# Interface mutations in a nanobody against a Methylobacterium DUF6894 protein

The starting design was a 114-residue nanobody modelled against a helical face and adjoining loops of a DUF6894 family protein from an unclassified Methylobacterium.

Target sequence: MPRFHFNVYDGRTTIDQVGTDLNNLNEAKLEAIWLAGRMISENFEHICSCAEWRLEVADDQGLVMIRLDFSVVMSPVRPVSEKSRIDQS

Starting nanobody: QVQLVESGGGLVQAGGSLRLSCAASGSISRPVVMGWYRQAPGKQRELVAAIFRNGLIIYADSVKGRFTLSRDNAKNTVYLQMNSLKPEDTAVYYCNVDTRGEYWGQGTQVTVSS

Here is the predicted structure of the unmutated complex.
């Protein structure tokens, strides 16, 4: 079985030293999504404060095979209660 | 298929320490996360600490610096060392394991007296 390492970068670096034996890259993708989902849901307030959150799936040789990115992008539109509704430039 | 055995709860004075343990047995296949949640009367259940399969550990802000989560992979066991306990730490503490299905312990009471 190929072995995959699930490394997380969220302002600090967490390297998966042991890795997980999985049948193929499609299985590694599903496992990455499952892991990322649990991490985001358990720590979402921290995630919202990060500029970037990224999970990389690497093989035993260090080759990055899958990259997941997560970010929150705020609308540039200001709330309706603003005194002016048209930006000045 | 998976059974969780929790231990280590009890009554302790403020400033004291307790160590919780949770041993998982049965069909354990690559847990994505193991950890502890707590629920005080009238409150929602909240995360205390979790360790992910890749080694990442997260803590709730209210316990960071006071609680330490560790894992013994050979025993499929997680430990929560709780130091500098406060009355607001009083709750039922639940072990949680996600291993191709989410499992919860029965809960262990922690009571911190002032």
């Amino acid at each position: 079985m190929p072995r995959f390492h699930f490394n997380v970068y969220d302002g600090r670096t967490t390297i998966d030293q042991v890795g997980t034996d999985l049948n193929n890259l499609n299985e590694a993708k599903l496992e990455a999504i499952w892991l990322a989902g649990r991490m985001i849901s358990e720590n979402f307030e921290h995630i919202c404060s990060c500029a970037e959150w990224r999970l990389e799936v690497a093989d035993d040789q260090g080759l990055v095979m899958i990259r997941l990115d997560f970010s929150v992008v705020m609308s540039p539109v200001r709330p309706v209660s603003e005194k002016s509704r048209i930006d000045q430039s | 298929q998976v059974q969780l055995v929790e231990s280590g709860g009890g009554l302790v004075q403020a400033g004291g320490s307790l160590r919780l343990s949770c041993a998982a047995s049965g069909s354990i296949s690559r847990p994505v996360v193991m950890g502890w949640y707590r629920q005080a009367p009238g409150k929602q259940r909240e995360l205390v600490a979790a360790i992910f399969r890749n080694g990442l550990i997260i803590y709730a802000d209210s316990v960071k610096g006071r609680f330490t989560l560790s894992r013994d992979n050979a025993k499929n066991t997680v430990y929560l060392q709780m130091n500098s306990l406060k009355p607001e730490d009083t709750a039922v503490y639940y072990c949680n394991v996600d291993t191709r299905g989410e499992y919860w312990g029965q809960g262990t009471q922690v009571t911190v007296s002032s």

Residues were numbered sequentially along each chain, not by an antibody scheme. In CDR2, Phe52 lay against target Leu35, Arg38, Met39 and Glu42, while Asn54 hydrogen-bonded to the backbone of target Phe6. Binder Arg53 and Arg100 formed salt bridges with target Glu31, and binder Asp98 and Glu102 with target Arg38. All structures and binding effects were computed, not measured.

## T99I

T99I weakened predicted binding, and the starting design remained the current lead. Both side chains at this CDR3 position only grazed target Trp34. Binder Arg30 lost contact with target Thr20, but nothing local explained the result.

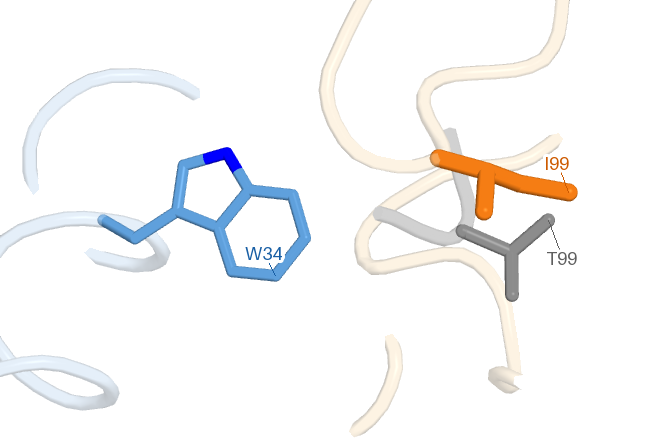
T99I beside target Trp34, with the old side chain gray, the new one orange and target residues blue. In every panel, a dashed line is a polar contact in that particular model; the text goes by what most predictions agree on, which may be fewer bonds.

## R53K

In the modelled complex, the R53K variant bound more favorably than the current lead and replaced it. The CDR2 lysine kept the salt bridge to target Glu31, hydrogen-bonded to target Thr20 and packed against Thr20 and Leu35, suggesting that its compact charged group fitted better. Binder Arg30 gained a salt bridge to target Asp16, although binder Asn54 released target Phe6.

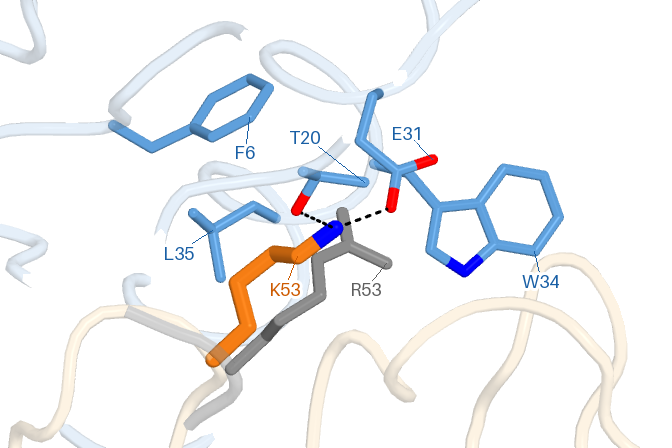
R53K with target Thr20, Glu31 and Leu35.

## N54T + R100G

With N54T + R100G, the nanobody was predicted to be a far looser partner. Binder Asn54 had touched target Asp16, and Arg100 in CDR3 had formed salt bridges with target Glu27 and Glu31. The candidate could not be placed reliably, and the two effects could not be separated.

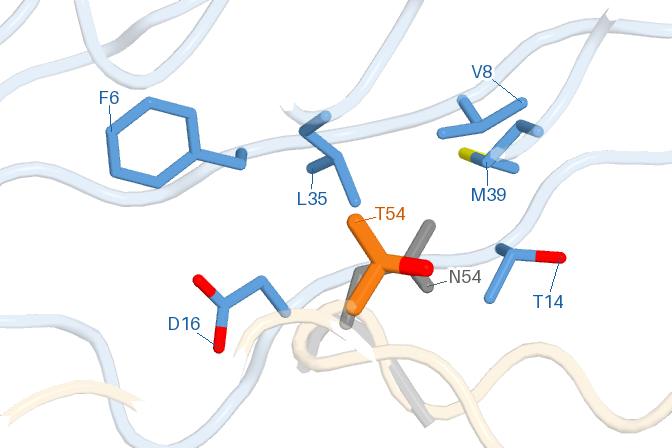
N54T with target Phe6, Thr14 and Asp16.

## F52Y + R100G

F52Y + R100G greatly weakened predicted binding. Binder Tyr52 kept most of the phenylalanine's packing and hydrogen-bonded to target Glu42, whereas Gly100 gave up both of the arginine's salt bridges. Lost charge pairing was a plausible cause, though neither mutation was tested alone.

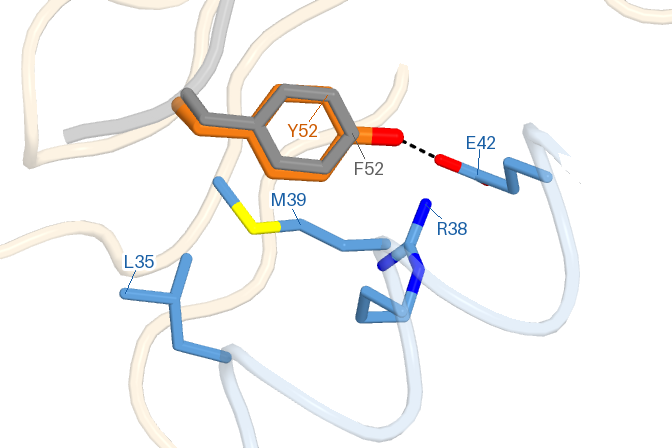
F52Y with target Leu35, Arg38, Met39 and Glu42.

## R100V

The R100V variant bound far less favorably in the models than the current lead, with no dependable placement. Valine is short and uncharged, so this background probably relied on the arginine reaching target Glu27 and Glu31.

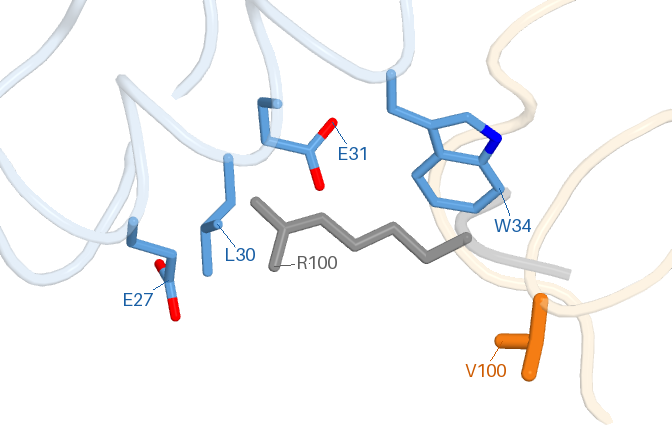
R100V with target Glu27, Leu30, Glu31 and Trp34.

## F52L

Introducing F52L was predicted to give a much looser partner. Its position on the target was uncertain. Leucine is also hydrophobic, which suggested that the broad aromatic ring was needed to cover the target helix from Leu35 to Glu42.

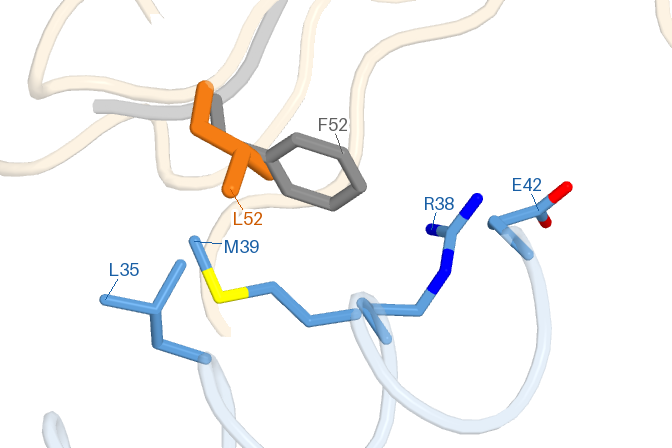
F52L laid onto the earlier design's pose, with target Leu35, Arg38, Met39 and Glu42.

## K53Q

K53Q weakened computed binding. The glutamine hydrogen-bonded to target Thr20 and Glu31 but could not form the salt bridge, and binder Arg30 lost its pairing with target Asp16. Neutral hydrogen bonds apparently did not replace a positive charge here.

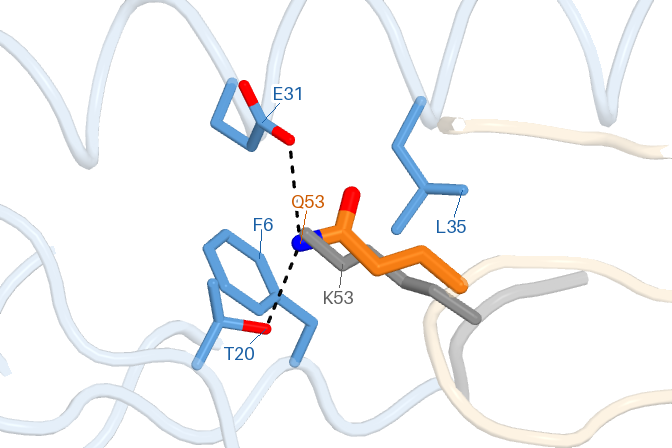
K53Q with target Thr20, Glu31 and Leu35.

## F52V + L56V

The F52V + L56V variant was computed to bind far less favorably than the current lead, and no trustworthy arrangement emerged. Both original CDR2 side chains had rested on target Met39, so shortening them together probably removed too much hydrophobic packing.

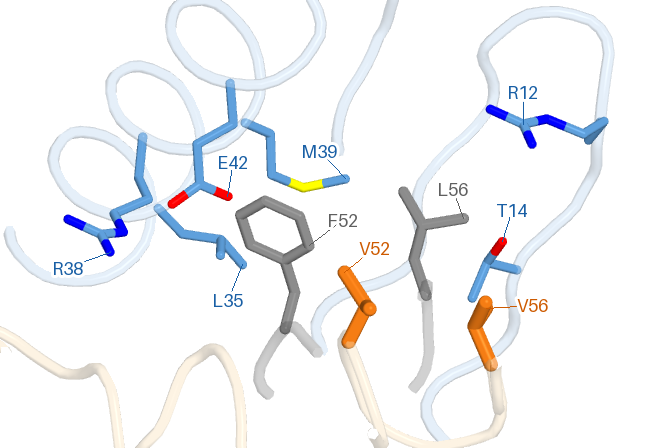
F52V + L56V with target Thr14, Leu35, Arg38 and Met39.

## K53R + N54Y

With K53R + N54Y, the target was predicted to find the nanobody a far looser partner. The pair undid the earlier lysine gain and put a bulky ring where binder Asn54 had met target Asp16. Crowding was possible, but the model was too uncertain to show it.

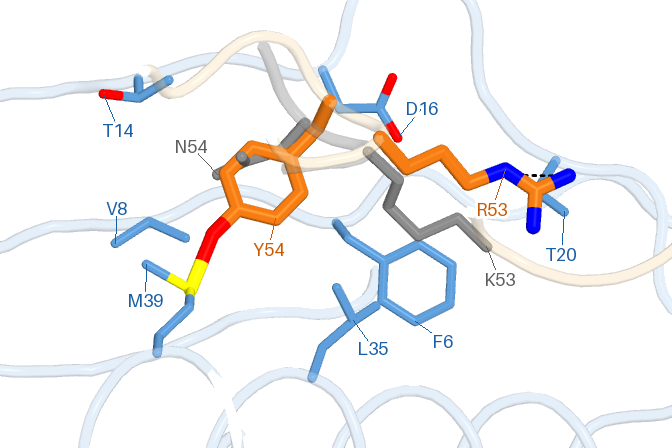
K53R + N54Y with target Phe6, Asp16 and Thr20.

## G55L + R100M

G55L + R100M weakened predicted binding. In CDR2, Leu55 reached target Val8, Thr14, Asp16 and Met39, where glycine had made no lasting contact. Binder Met100 lay against target Leu30, Glu31 and Trp34 without the arginine's salt bridges. The added packing apparently fell short of replacing those ion pairs.

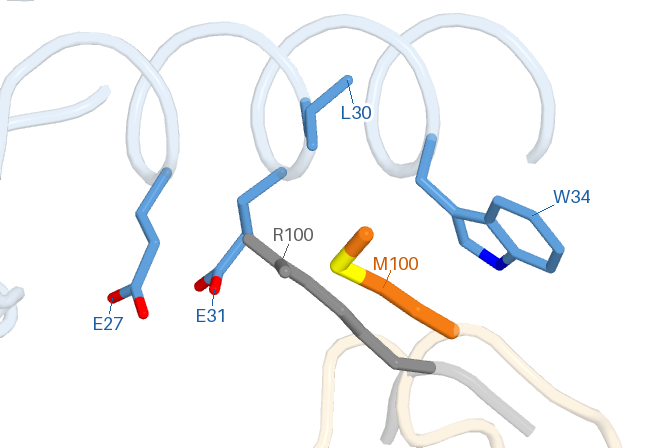
R100M with target Glu27, Leu30, Glu31 and Trp34.

## K53F + G101V

In the models, the K53F + G101V variant bound much less favorably than the current lead. Binder Phe53 packed against target Phe6, Trp34 and Leu35 but lacked the lysine's polar bonds to target Thr20 and Glu31, a likely cost. In CDR3, Val101 lost the glycine's faint contact with target Trp34 and may also have contributed.

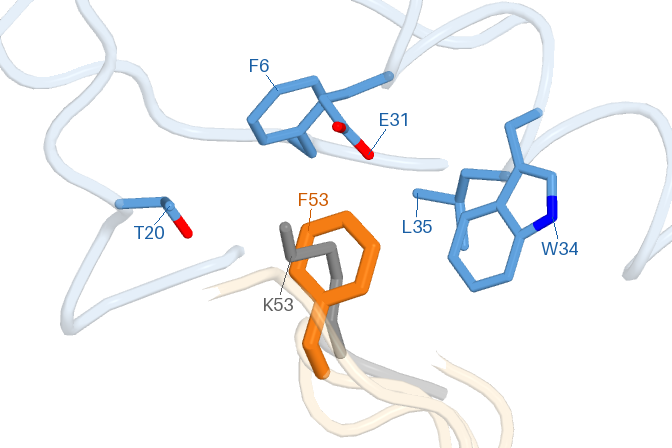
K53F with target Phe6, Thr20, Glu31, Trp34 and Leu35.

## I58Q + R100H

Introducing I58Q + R100H gave a far looser predicted partner. In CDR2, Gln58 hydrogen-bonded to target Asn43 but lost the isoleucine's contact with target Glu42. Binder His100 hydrogen-bonded to target Glu31, probably a poor substitute for two salt bridges because histidine is mostly uncharged.

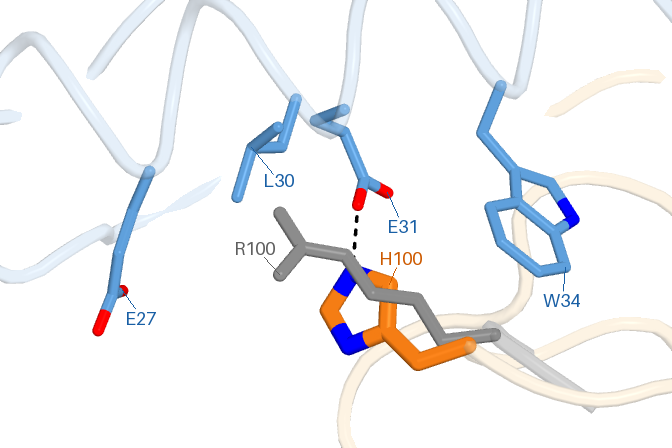
R100H with target Glu27, Leu30, Glu31 and Trp34.

## V32R + R100G

V32R + R100G strengthened predicted binding, and both mutations joined R53K in the current lead. In CDR1, Val32 had packed against target Trp34, Leu35 and Arg38. The arginine kept the Trp34 contact and added a salt bridge to target Glu31, while binder Gly100 made no stable contact. Framework Tyr37 and Leu47 gained packing against target Glu42, and binder Asn54 regained its bond to the backbone of target Phe6.

Every earlier replacement of binder Arg100 had fared poorly, so Arg32 plausibly took over its role at target Glu31 from another loop. Neither mutation's contribution was isolated.

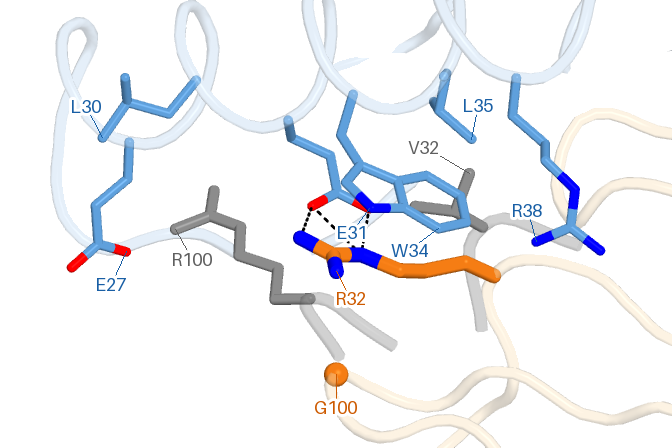
V32R + R100G with target Glu27, Glu31, Trp34 and Leu35.

## N54T

The N54T variant was computed to bind far less favorably than the current lead. Threonine touched target Phe6 and Met39 but lost the Phe6 backbone hydrogen bond and the contact with target Asp16. Its shorter, branched side chain probably could not reproduce the amide's geometry.

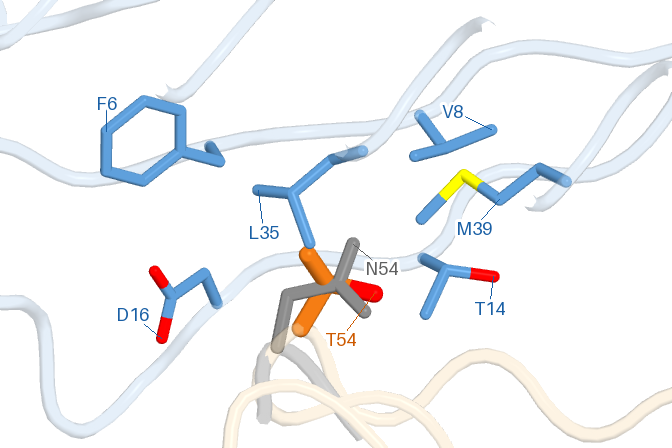
N54T with target Phe6, Asp16 and Met39.

## K53H + L56S

With K53H + L56S, the nanobody was predicted to be a looser partner. Binder His53 hydrogen-bonded to target Thr20 and Glu31 without a salt bridge. Binder Ser56 touched only target Met39, whereas leucine had also covered target Val8 and Thr14. Either the lost charge or the reduced packing could have been responsible.

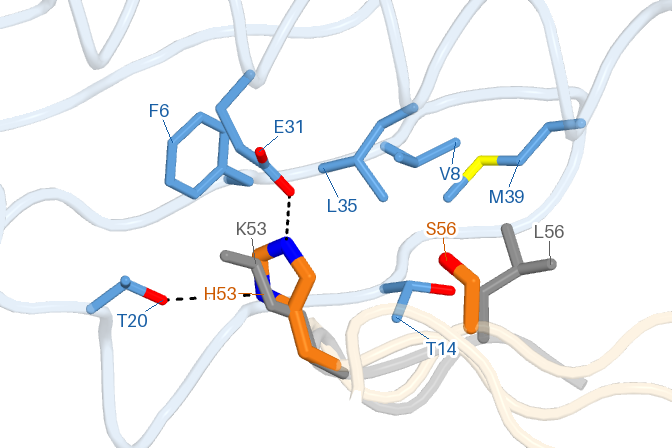
K53H + L56S with target Val8, Thr14, Thr20, Glu31 and Met39.

## V33N + E102T

V33N + E102T sharply weakened predicted binding and left no reliable complex. In CDR1, Val33 had packed against target Trp34, while Glu102 in CDR3 had only brushed target Arg38. A polar amide may have suited the tryptophan poorly, but the second mutation could not be discounted.

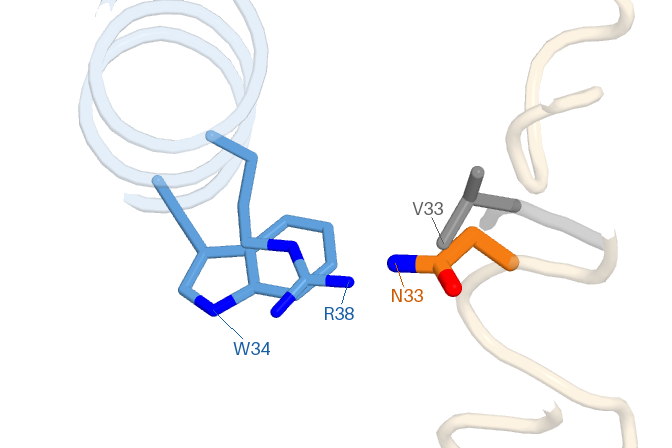
V33N with target Trp34 and Arg38.

## R32Y + E102Q

In the models, the R32Y + E102Q variant bound far less favorably than the current lead, and its placement was unresolved. Tyrosine could not preserve the arginine's salt bridge to target Glu31, and glutamine removed a negative charge near target Arg38. Both changes may have reduced charge complementarity.

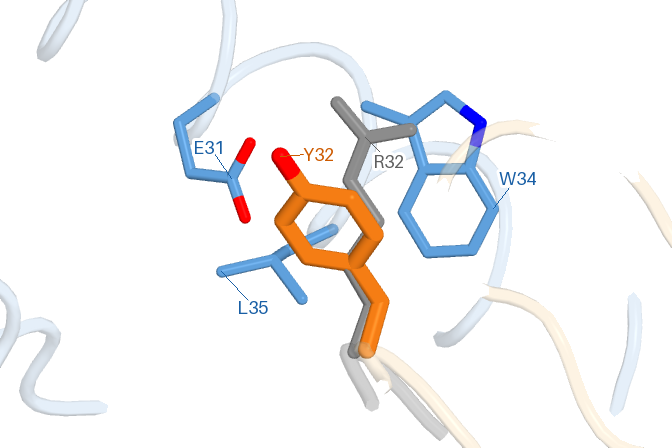
R32Y laid onto the earlier design's pose, with target Glu31, Trp34 and Leu35.

## V32R + R53K + R100G

The best design carried V32R + R53K + R100G. It was predicted to bind far more favorably than the starting nanobody, through a confidently modelled interface.

Final nanobody: QVQLVESGGGLVQAGGSLRLSCAASGSISRPRVMGWYRQAPGKQRELVAAIFKNGLIIYADSVKGRFTLSRDNAKNTVYLQMNSLKPEDTAVYYCNVDTGGEYWGQGTQVTVSS

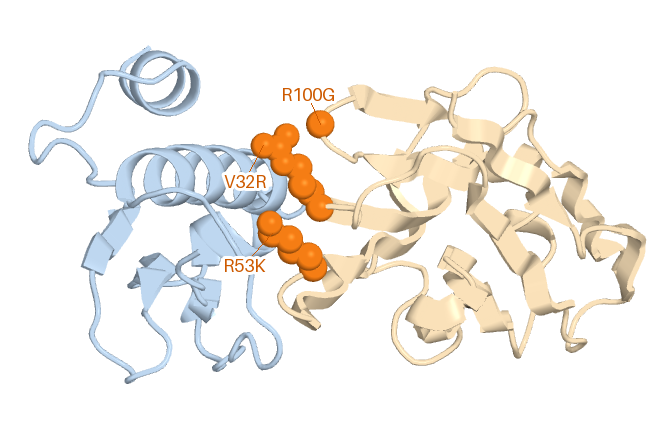
The final complex, with the target pale blue, the binder pale orange and side chains that differ from the start as orange spheres.

The predictions favored positive charge around target Glu31, supplied by binder Lys53, which also bonded to target Thr20, and Arg32, which also lay against target Trp34. They favored an aromatic Phe52 over target Arg38 and Met39, and the Asn54 amide at the backbone of target Phe6. Support for hydrophobic binder Val33, Leu56 and Ile58 was less direct, coming only from paired mutations. Binder Tyr37 and Asn96 hydrogen-bonded to target Arg38 but were never varied.

The changes to avoid, by these predictions, were neutral residues at binder position 53, smaller aliphatic ones at 52, threonine at 54, and removal of Arg100 without another cation placed to meet target Glu31.